Engineer: What surface does this antibody Fv cover on its target, a colicin D immunity protein domain-containing protein?

Target: MSSRYTKADLTILVERFASRGISAVAFERAYMATWRACRDNGQLQDAPATDQRYFDAVFCAVDNYCSDPELRDEGEFDDQMLLGEIFKINSQWGAS

Starting design: VH: QVQLQQSGADLVRPGASVKLSCTASGFSLAYYYIHWVKQRPEQGLEWIGRIISGYGKIKYAPKFQDKATLTADTSSNTAYLQLSSLTSEDTAVYYCGRFDEEDSWGQGTTLTVSS VL: DIVMTQSQKLMSTSVGDRVSITCKASQIIFSELAWYQQKPGQSPKPLIYLASERHTGVPDRFTGSGSGTDFTLTINNVQSDDLADYFCLQNLFNSSTFGAGTKLELK

Here is the predicted structure of the unmutated complex.
Amino acid sequence: MSSRYTKADLTILVERFASRGISAVAFERAYMATWRACRDNGQLQDAPATDQRYFDAVFCAVDNYCSDPELRDEGEFDDQMLLGEIFKINSQWGAS
Amino acid sequence: QVQLQQSGADLVRPGASVKLSCTASGFSLAYYYIHWVKQRPEQGLEWIGRIISGYGKIKYAPKFQDKATLTADTSSNTAYLQLSSLTSEDTAVYYCGRFDEEDSWGQGTTLTVSS
Amino acid sequence: DIVMTQSQKLMSTSVGDRVSITCKASQIIFSELAWYQQKPGQSPKPLIYLASERHTGVPDRFTGSGSGTDFTLTINNVQSDDLADYFCLQNLFNSSTFGAGTKLELK
């Protein structure tokens, strides 16, 4: 492989988004591309239970994001809802 | 090698329900989006929705919100499309697929709704 | 909905010609665009992903180009085996929209 992605790269993206350093659209695209690379490299298989639950929660939040209101289903997130959900996840998992 | 094998052709009556299957090999479907697509003659391809079963995440196109139900069984590596309240408008070929770098389509399942 | 427009429904060509099939998105989709070939009675065959990347086994005469909203599939040196329907697909936001297709036939 010419490049390697790890869960640390996912964490960096979450931190940039939570600090408003990247837009929700840019975050969704980068996170999902990095997540797919981690998935394909086996990086998602051997995590401790707590670590895995964090990234599962973030994945579900990002998957629930849709920036286009015409494509957004009931219960899906706009930009602000995604940011709020990431704050909630970080608060919950940071306490553990 | 990534492959998707779909269930065989089906002939059903209006008002019934049907459940079409799509079995993956060469990868675990739990970690990949599996998409479903409808193709009627002269109507082109219509996206029905997608599922990533390891996370319980499902999304439907608005047109299919009340028609289609997507499920999966990770132990058998099989995704399912259930269609309800069938009408002649549901007569079509139905495909499952992965739309990523390992793009792959099942062979299609022909559904005929006839009285 | 993101609408994918293939303005030509039918194109007539001759073996050896160069053909360009276009697809236009109703909004920016970056390079999240794929091309498929479909022959009667068969499932779609993947040709191009990410607007310009050929899938394994696709001949070099198939070239994808474009980004943003305007995309082109170019077939150089058309062969009789290339006579088929061609569809574009967008997959931005984890929802997909297809173009209506372009049928390529011999003159």

Analyst: It covers a largely helical face and an adjoining loop, with basic R29 and R39, aromatic W35 and F59, and acidic D56, D63 and E76. Binder residues are marked heavy or light and all others are the target's, numbered sequentially along each chain. Every structure and binding outcome here is computed rather than measured.

Engineer: Suppose I claim that heavy K57->T binds better than the starting design, our first template. Agree or disagree?

Analyst: Disagree; it is predicted to bind far worse. This CDR-H2 lysine lies against D63 and hydrogen-bonds to N64. With threonine, no reliable complex emerges, probably because a short, neutral side chain serves this acidic patch poorly.

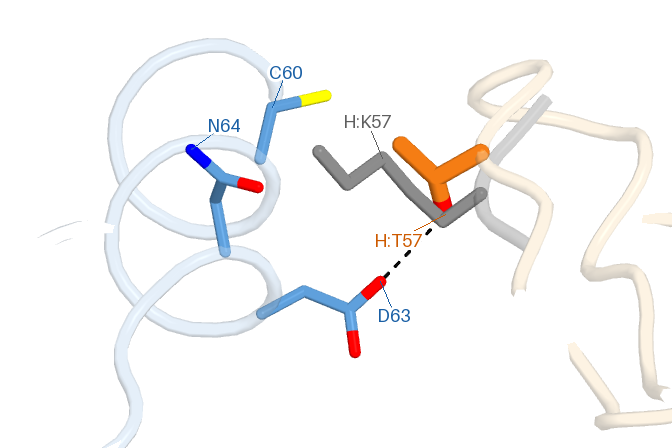
Heavy K57->T beside C60, D63 and N64, with the old side chain gray, the new one orange and target residues blue. Only one of the repeated predictions is pictured each time, with dashes for its possible hydrogen bonds; only those that persist from model to model count as bonds in the text.

Engineer: Would you keep or drop heavy Y31->R/heavy I52->P/light Q27->E?

Analyst: Drop it; predicted binding suffers badly. In the template, heavy Y31 contacts R39, heavy I52 rests on F59 and light Q27 hydrogen-bonds to D68. The variant's placement is uncertain. Proline may distort CDR-H2 and glutamate may repel D68, but no single edit can be blamed.

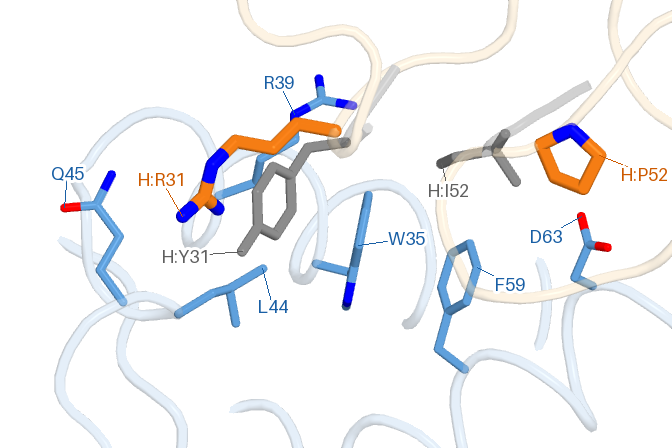
Heavy Y31->R/heavy I52->P laid onto the template's pose, with target W35, R39, L44, Q45, F59 and D63.

Engineer: Following heavy K57->I/light F30->R/light E32->N, how does binding compare with the template?

Analyst: It is computed to be far worse, with no dependable pose. Besides removing the lysine at D63 and N64, the variant changes both CDR-L1 partners of R29: light F30, which lies against it, and light E32, its salt-bridge partner. Arginine facing arginine may add repulsion.

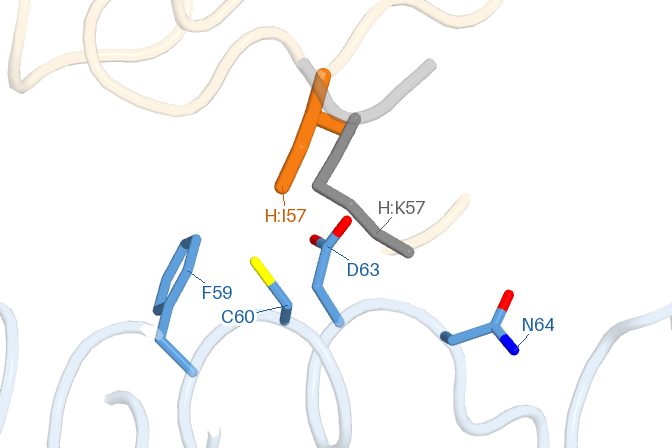
Heavy K57->I with target F59, C60, D63 and N64.

Engineer: My claim is that light S31->N beats the template. Do you agree?

Analyst: Agreed, it is predicted to bind better. The CDR-L1 serine has no consistent contact, whereas asparagine hydrogen-bonds to R29. Its longer side chain apparently brings an amide oxygen within reach of the arginine. This becomes the template.

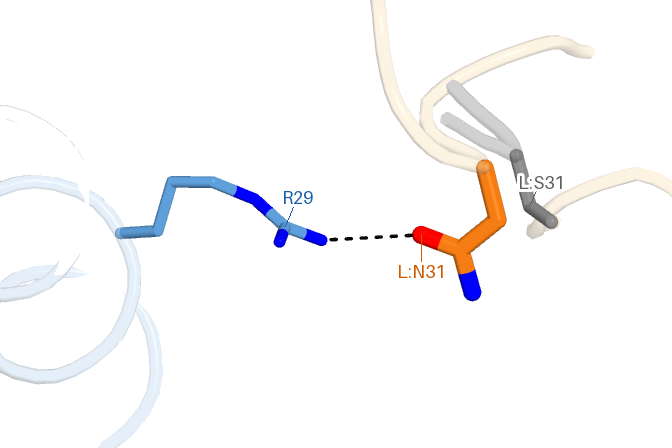
Light S31->N with target R29.

Engineer: Is heavy Y32->Q one to keep or drop?

Analyst: Drop it; modelled binding weakens. The CDR-H1 tyrosine leans on R39 and hydrogen-bonds to D40, while glutamine only grazes R39. Heavy Y55 gains a hydrogen bond to D56 and heavy D100 meets R36, but these seem not to replace what the ring and its hydroxyl provide.

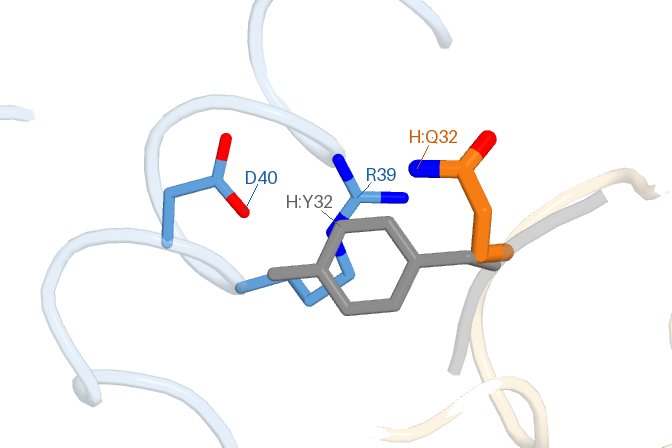
Heavy Y32->Q with target R39 and D40.

Engineer: How does heavy Y55->V/heavy D100->F/light F93->V compare?

Analyst: Predicted binding is far worse, and the complex is too uncertain to read. Heavy Y55 covers W35, D56 and F59, whereas heavy D100 only brushes R39, and light F93 skims V25, C66 and S67. Losing the tyrosine's broad surface is a plausible cause, though it is not isolated.

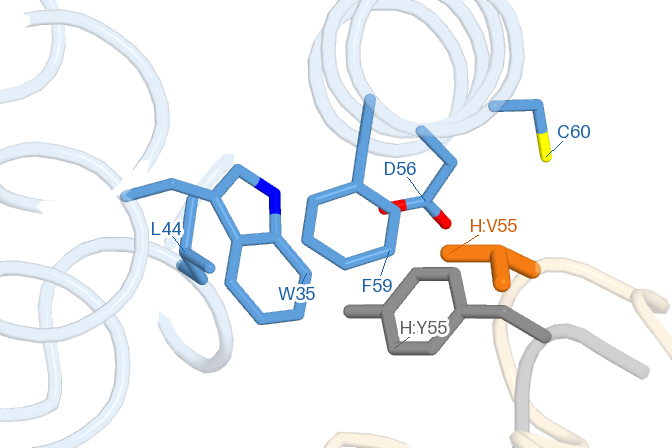
Heavy Y55->V with target W35, L44, D56, F59 and C60.

Engineer: Say heavy I52->L/heavy Y55->F/heavy K59->D is a better binder. Agree or disagree?

Analyst: Disagree; the prediction is far worse, without a trustworthy pose. The leucine and phenylalanine are conservative changes beside F59, although shape could matter there. Heavy K59 forms a salt bridge with E76, so aspartate may turn attraction into repulsion.

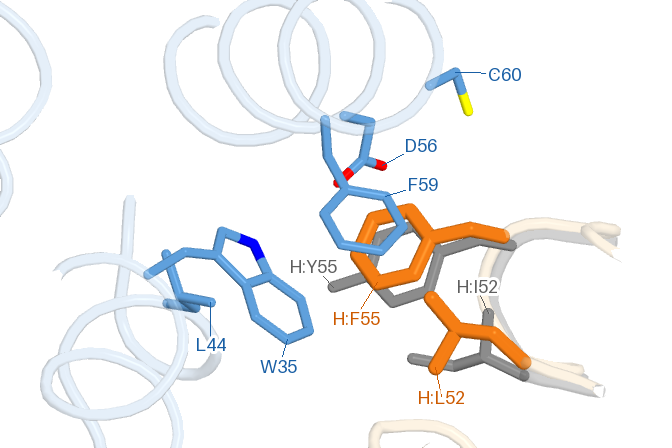
Heavy I52->L/heavy Y55->F laid onto the template's pose, with target W35, L44, D56, F59 and C60.

Engineer: Would you keep heavy K57->I/light E32->N/light F93->Y?

Analyst: No; predicted binding suffers. Isoleucine sits against F59, C60 and D63 but cannot hydrogen-bond to N64. R29 loses both its salt bridge to light E32 and its hydrogen bond to light N31. The new CDR-L3 tyrosine meets C66 and hydrogen-bonds to S67, but the losses appear to outweigh that.

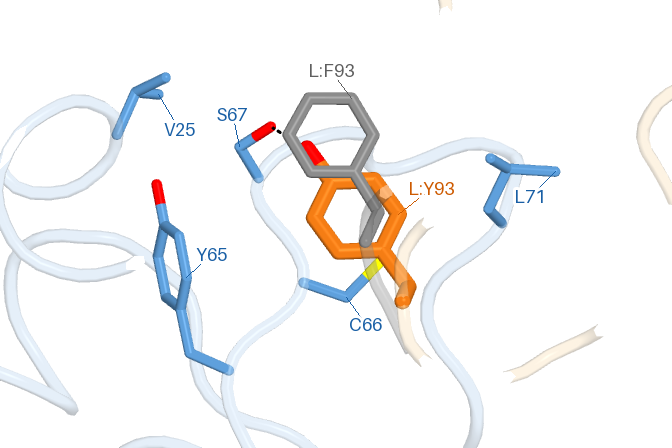
Light F93->Y with target V25, Y65, C66, S67 and L71.

Engineer: With light F93->Y alone, how does binding compare?

Analyst: It is computed to be better. Where phenylalanine makes only glancing contact, tyrosine settles against E28, Y65 and C66 and hydrogen-bonds to the backbone and side chain of S67. The hydroxyl probably anchors it, and the previous variant's loss now points to the accompanying edits. This is the new template.

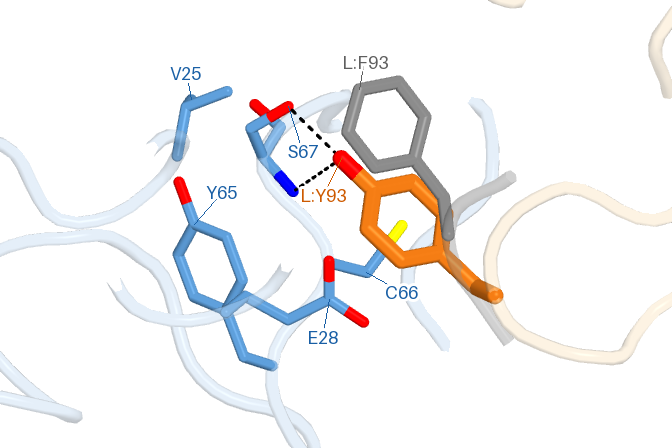
Light F93->Y with target V25, E28, Y65, C66 and S67.

Engineer: I propose that heavy Y32->S/heavy K57->Y/heavy K59->H binds better still. Agree?

Analyst: Disagree; it is expected to bind far worse, and no clear pose forms. The edits remove the ring at R39 and D40, along with lysines that in this template form salt bridges with D63 and E76. Losing positive charge opposite those acids likely contributes.

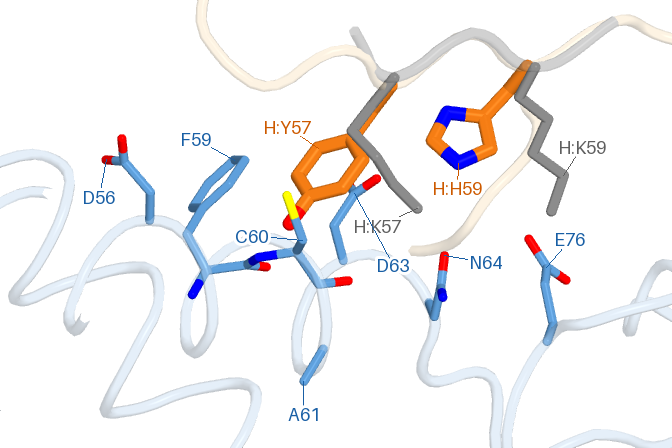
Heavy K57->Y/heavy K59->H laid onto the template's pose, with target residues including C60, D63, N64 and E76.

Engineer: Keep or drop light S95->T?

Analyst: Either way; predicted binding is about the same. Neither side chain holds a contact from this CDR-L3 position, so the added methyl presumably has little to act on. The template retains serine.

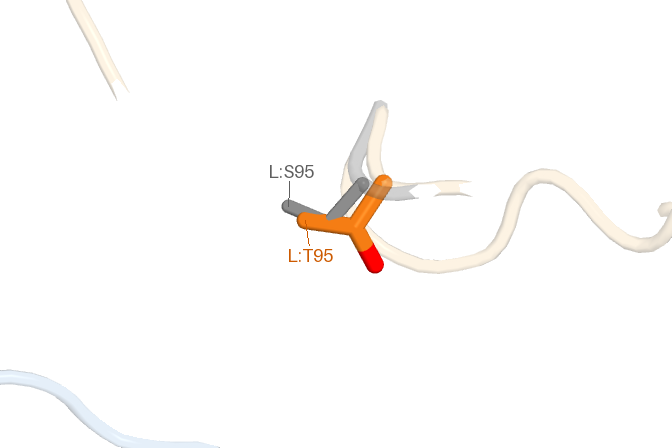
Light S95->T, with no target residue near enough to draw.

Engineer: After heavy Y55->W, how does the binder compare?

Analyst: It is predicted to bind worse. Tryptophan covers W35, D56, F59 and C60 just as tyrosine does and adds a hydrogen bond to D56, while heavy I52 gains contact with W35. The contacts do not explain the loss, and tyrosine stays.

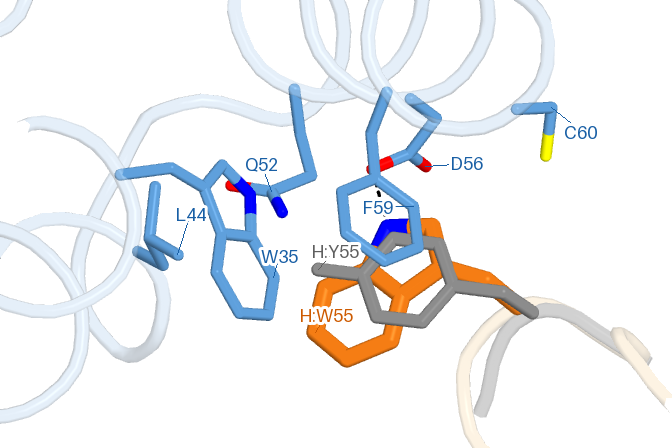
Heavy Y55->W with target W35, L44, Q52, D56, F59 and C60.

Engineer: Take the claim that heavy Y31->R/heavy K57->R/light Y93->E beats the template. Agree or disagree?

Analyst: Agree; modelled binding improves, making this the template. Heavy R31 preserves the packing and backbone hydrogen bond with R39, and adds contact with L44, a hydrogen bond to the Q45 backbone and a salt bridge with D56. Heavy R57 maintains the lysine's bonds to D63 and N64. Long, positive side chains seem to suit these acids.

Light E93 still hydrogen-bonds to S67, but gives up the ring's packing and sits near the like-charged E28. Elsewhere, heavy E101 gains a salt bridge with R36 and heavy Y55 a hydrogen bond to D56, while light Q27 loses its bond to D68. The credit belongs to the edits as a set.

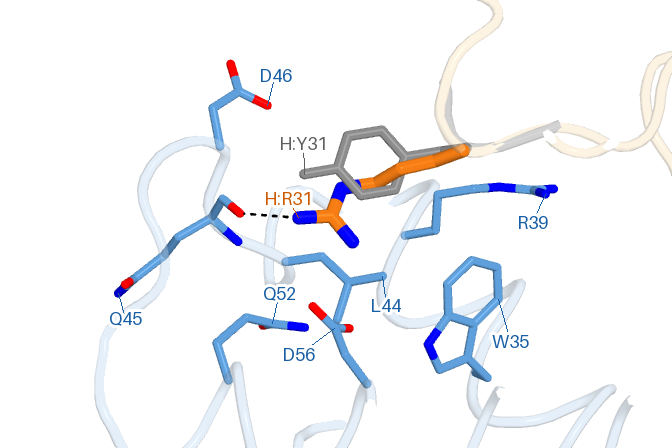
Heavy Y31->R with target residues including R39, L44, Q45 and D56.

Engineer: Would you keep heavy R50->K or drop it?

Analyst: Drop it; computed binding suffers. The CDR-H2 arginine forms a salt bridge with D63, while lysine holds no contact, suggesting that reach and geometry matter as well as charge. Heavy R31 also loses its contacts with L44, Q45 and D56. New hydrogen bonds from heavy R57 to the D63 backbone and light Q27 to D68 apparently fail to compensate.

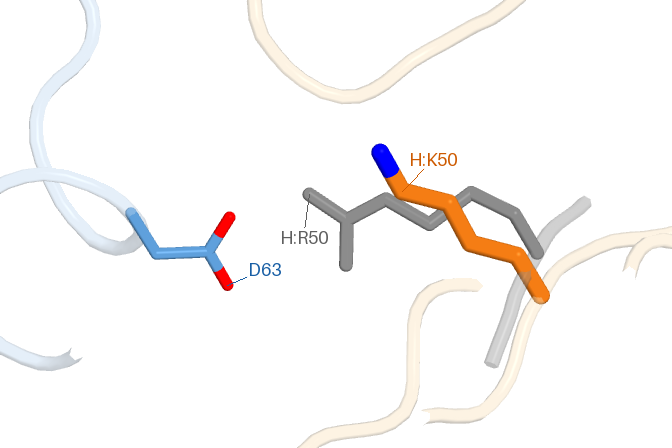
Heavy R50->K with target D63.

Engineer: Following heavy R50->E/heavy E101->T/light F30->G, where does binding stand?

Analyst: Far below the template in the prediction, with no settled pose. Glutamate puts a negative charge where arginine pairs with D63, threonine cannot form the salt bridge with R36, and glycine removes the ring against V25 and R29. Any of these could contribute.

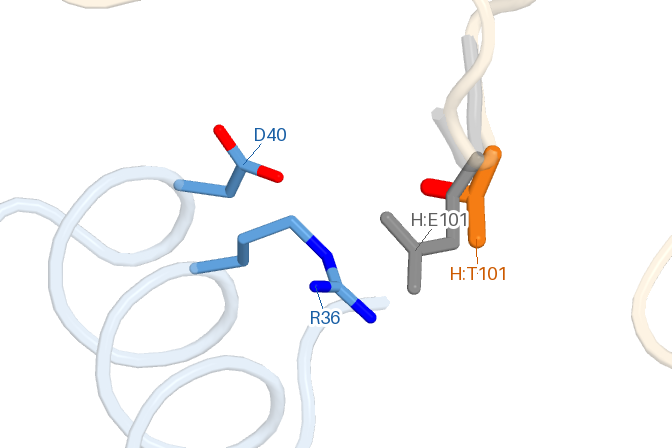
Heavy E101->T laid onto the template's pose, with target R36 and D40.

Engineer: Suppose heavy R50->Q/heavy I52->V/light F30->I is the better binder. Do you agree?

Analyst: No; it is predicted to be far worse and cannot be placed reliably. Glutamine has no charge to offer D63, and the smaller valine and isoleucine may fit less closely against F59 and against V25 and R29, respectively. Their effects cannot be separated.

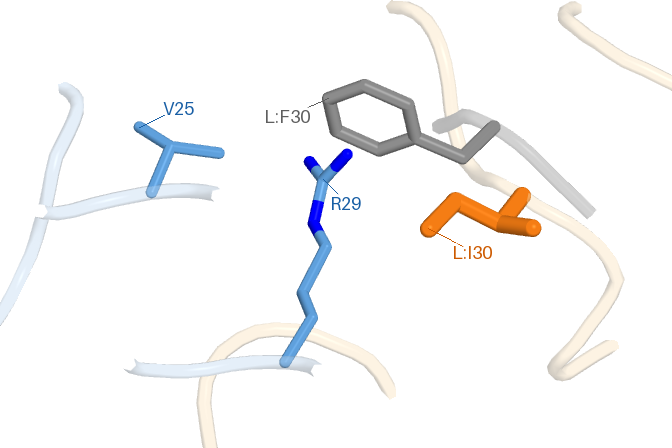
Light F30->I with target V25 and R29.

Engineer: And heavy R31->K/heavy Y32->F/heavy R57->I, keep or drop?

Analyst: Drop it; predicted binding falls sharply, leaving the pose unresolved. Lysine may not reproduce arginine's links to Q45 and D56, phenylalanine lacks the hydroxyl for D40, and isoleucine offers no polar group to D63 or N64. The combined loss of polar bonds is a likely explanation.

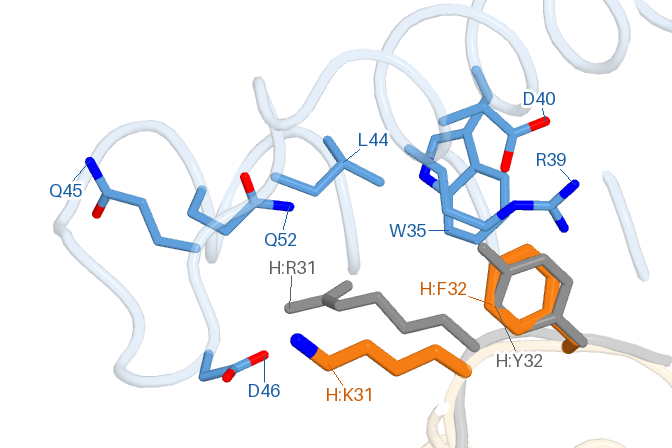
Heavy R31->K/heavy Y32->F laid onto the template's pose, with target residues including R39, D40, L44 and Q45.

Engineer: Which design is best overall?

Analyst: Relative to the start, it carries heavy Y31->R/heavy K57->R/light S31->N/light F93->E. It is predicted to bind far better, with a confidently modelled interface.

Final design: VH: QVQLQQSGADLVRPGASVKLSCTASGFSLARYYIHWVKQRPEQGLEWIGRIISGYGRIKYAPKFQDKATLTADTSSNTAYLQLSSLTSEDTAVYYCGRFDEEDSWGQGTTLTVSS VL: DIVMTQSQKLMSTSVGDRVSITCKASQIIFNELAWYQQKPGQSPKPLIYLASERHTGVPDRFTGSGSGTDFTLTINNVQSDDLADYFCLQNLENSSTFGAGTKLELK

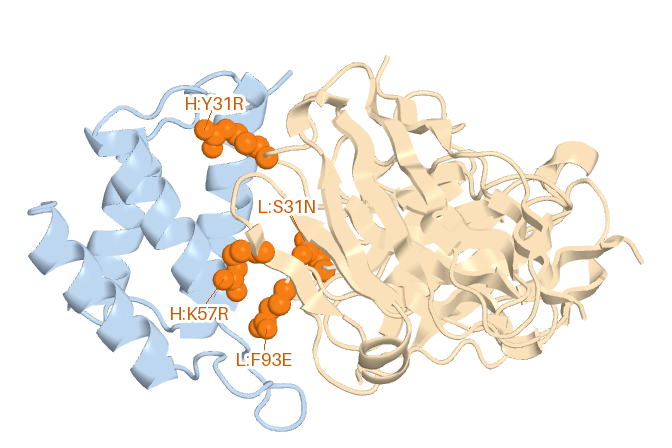
The whole final complex, with the target pale blue, the binder pale orange and side chains that differ from the start as orange spheres.

Engineer: So what does this target want from a binder?

Analyst: The predictions favor long, positive side chains facing its acids: arginine at heavy 50 and heavy 57 around D63 and, on evidence from combined edits, arginine at heavy 31 for D56 and lysine at heavy 59 for E76. They favor tyrosine at heavy 32 for R39 and D40, and at heavy 55 over W35 and F59, with heavy Y33 and heavy I52 also covering F59.

On the light chain, they favor surrounding R29 with light F30, light N31 and light E32, and giving light 93 a side chain that can hydrogen-bond to S67. They disfavor removing positive charge from CDR-H2 or stripping away interface rings. Even similar residues call for caution, since lysine at heavy 50 and tryptophan at heavy 55 each weaken predicted binding.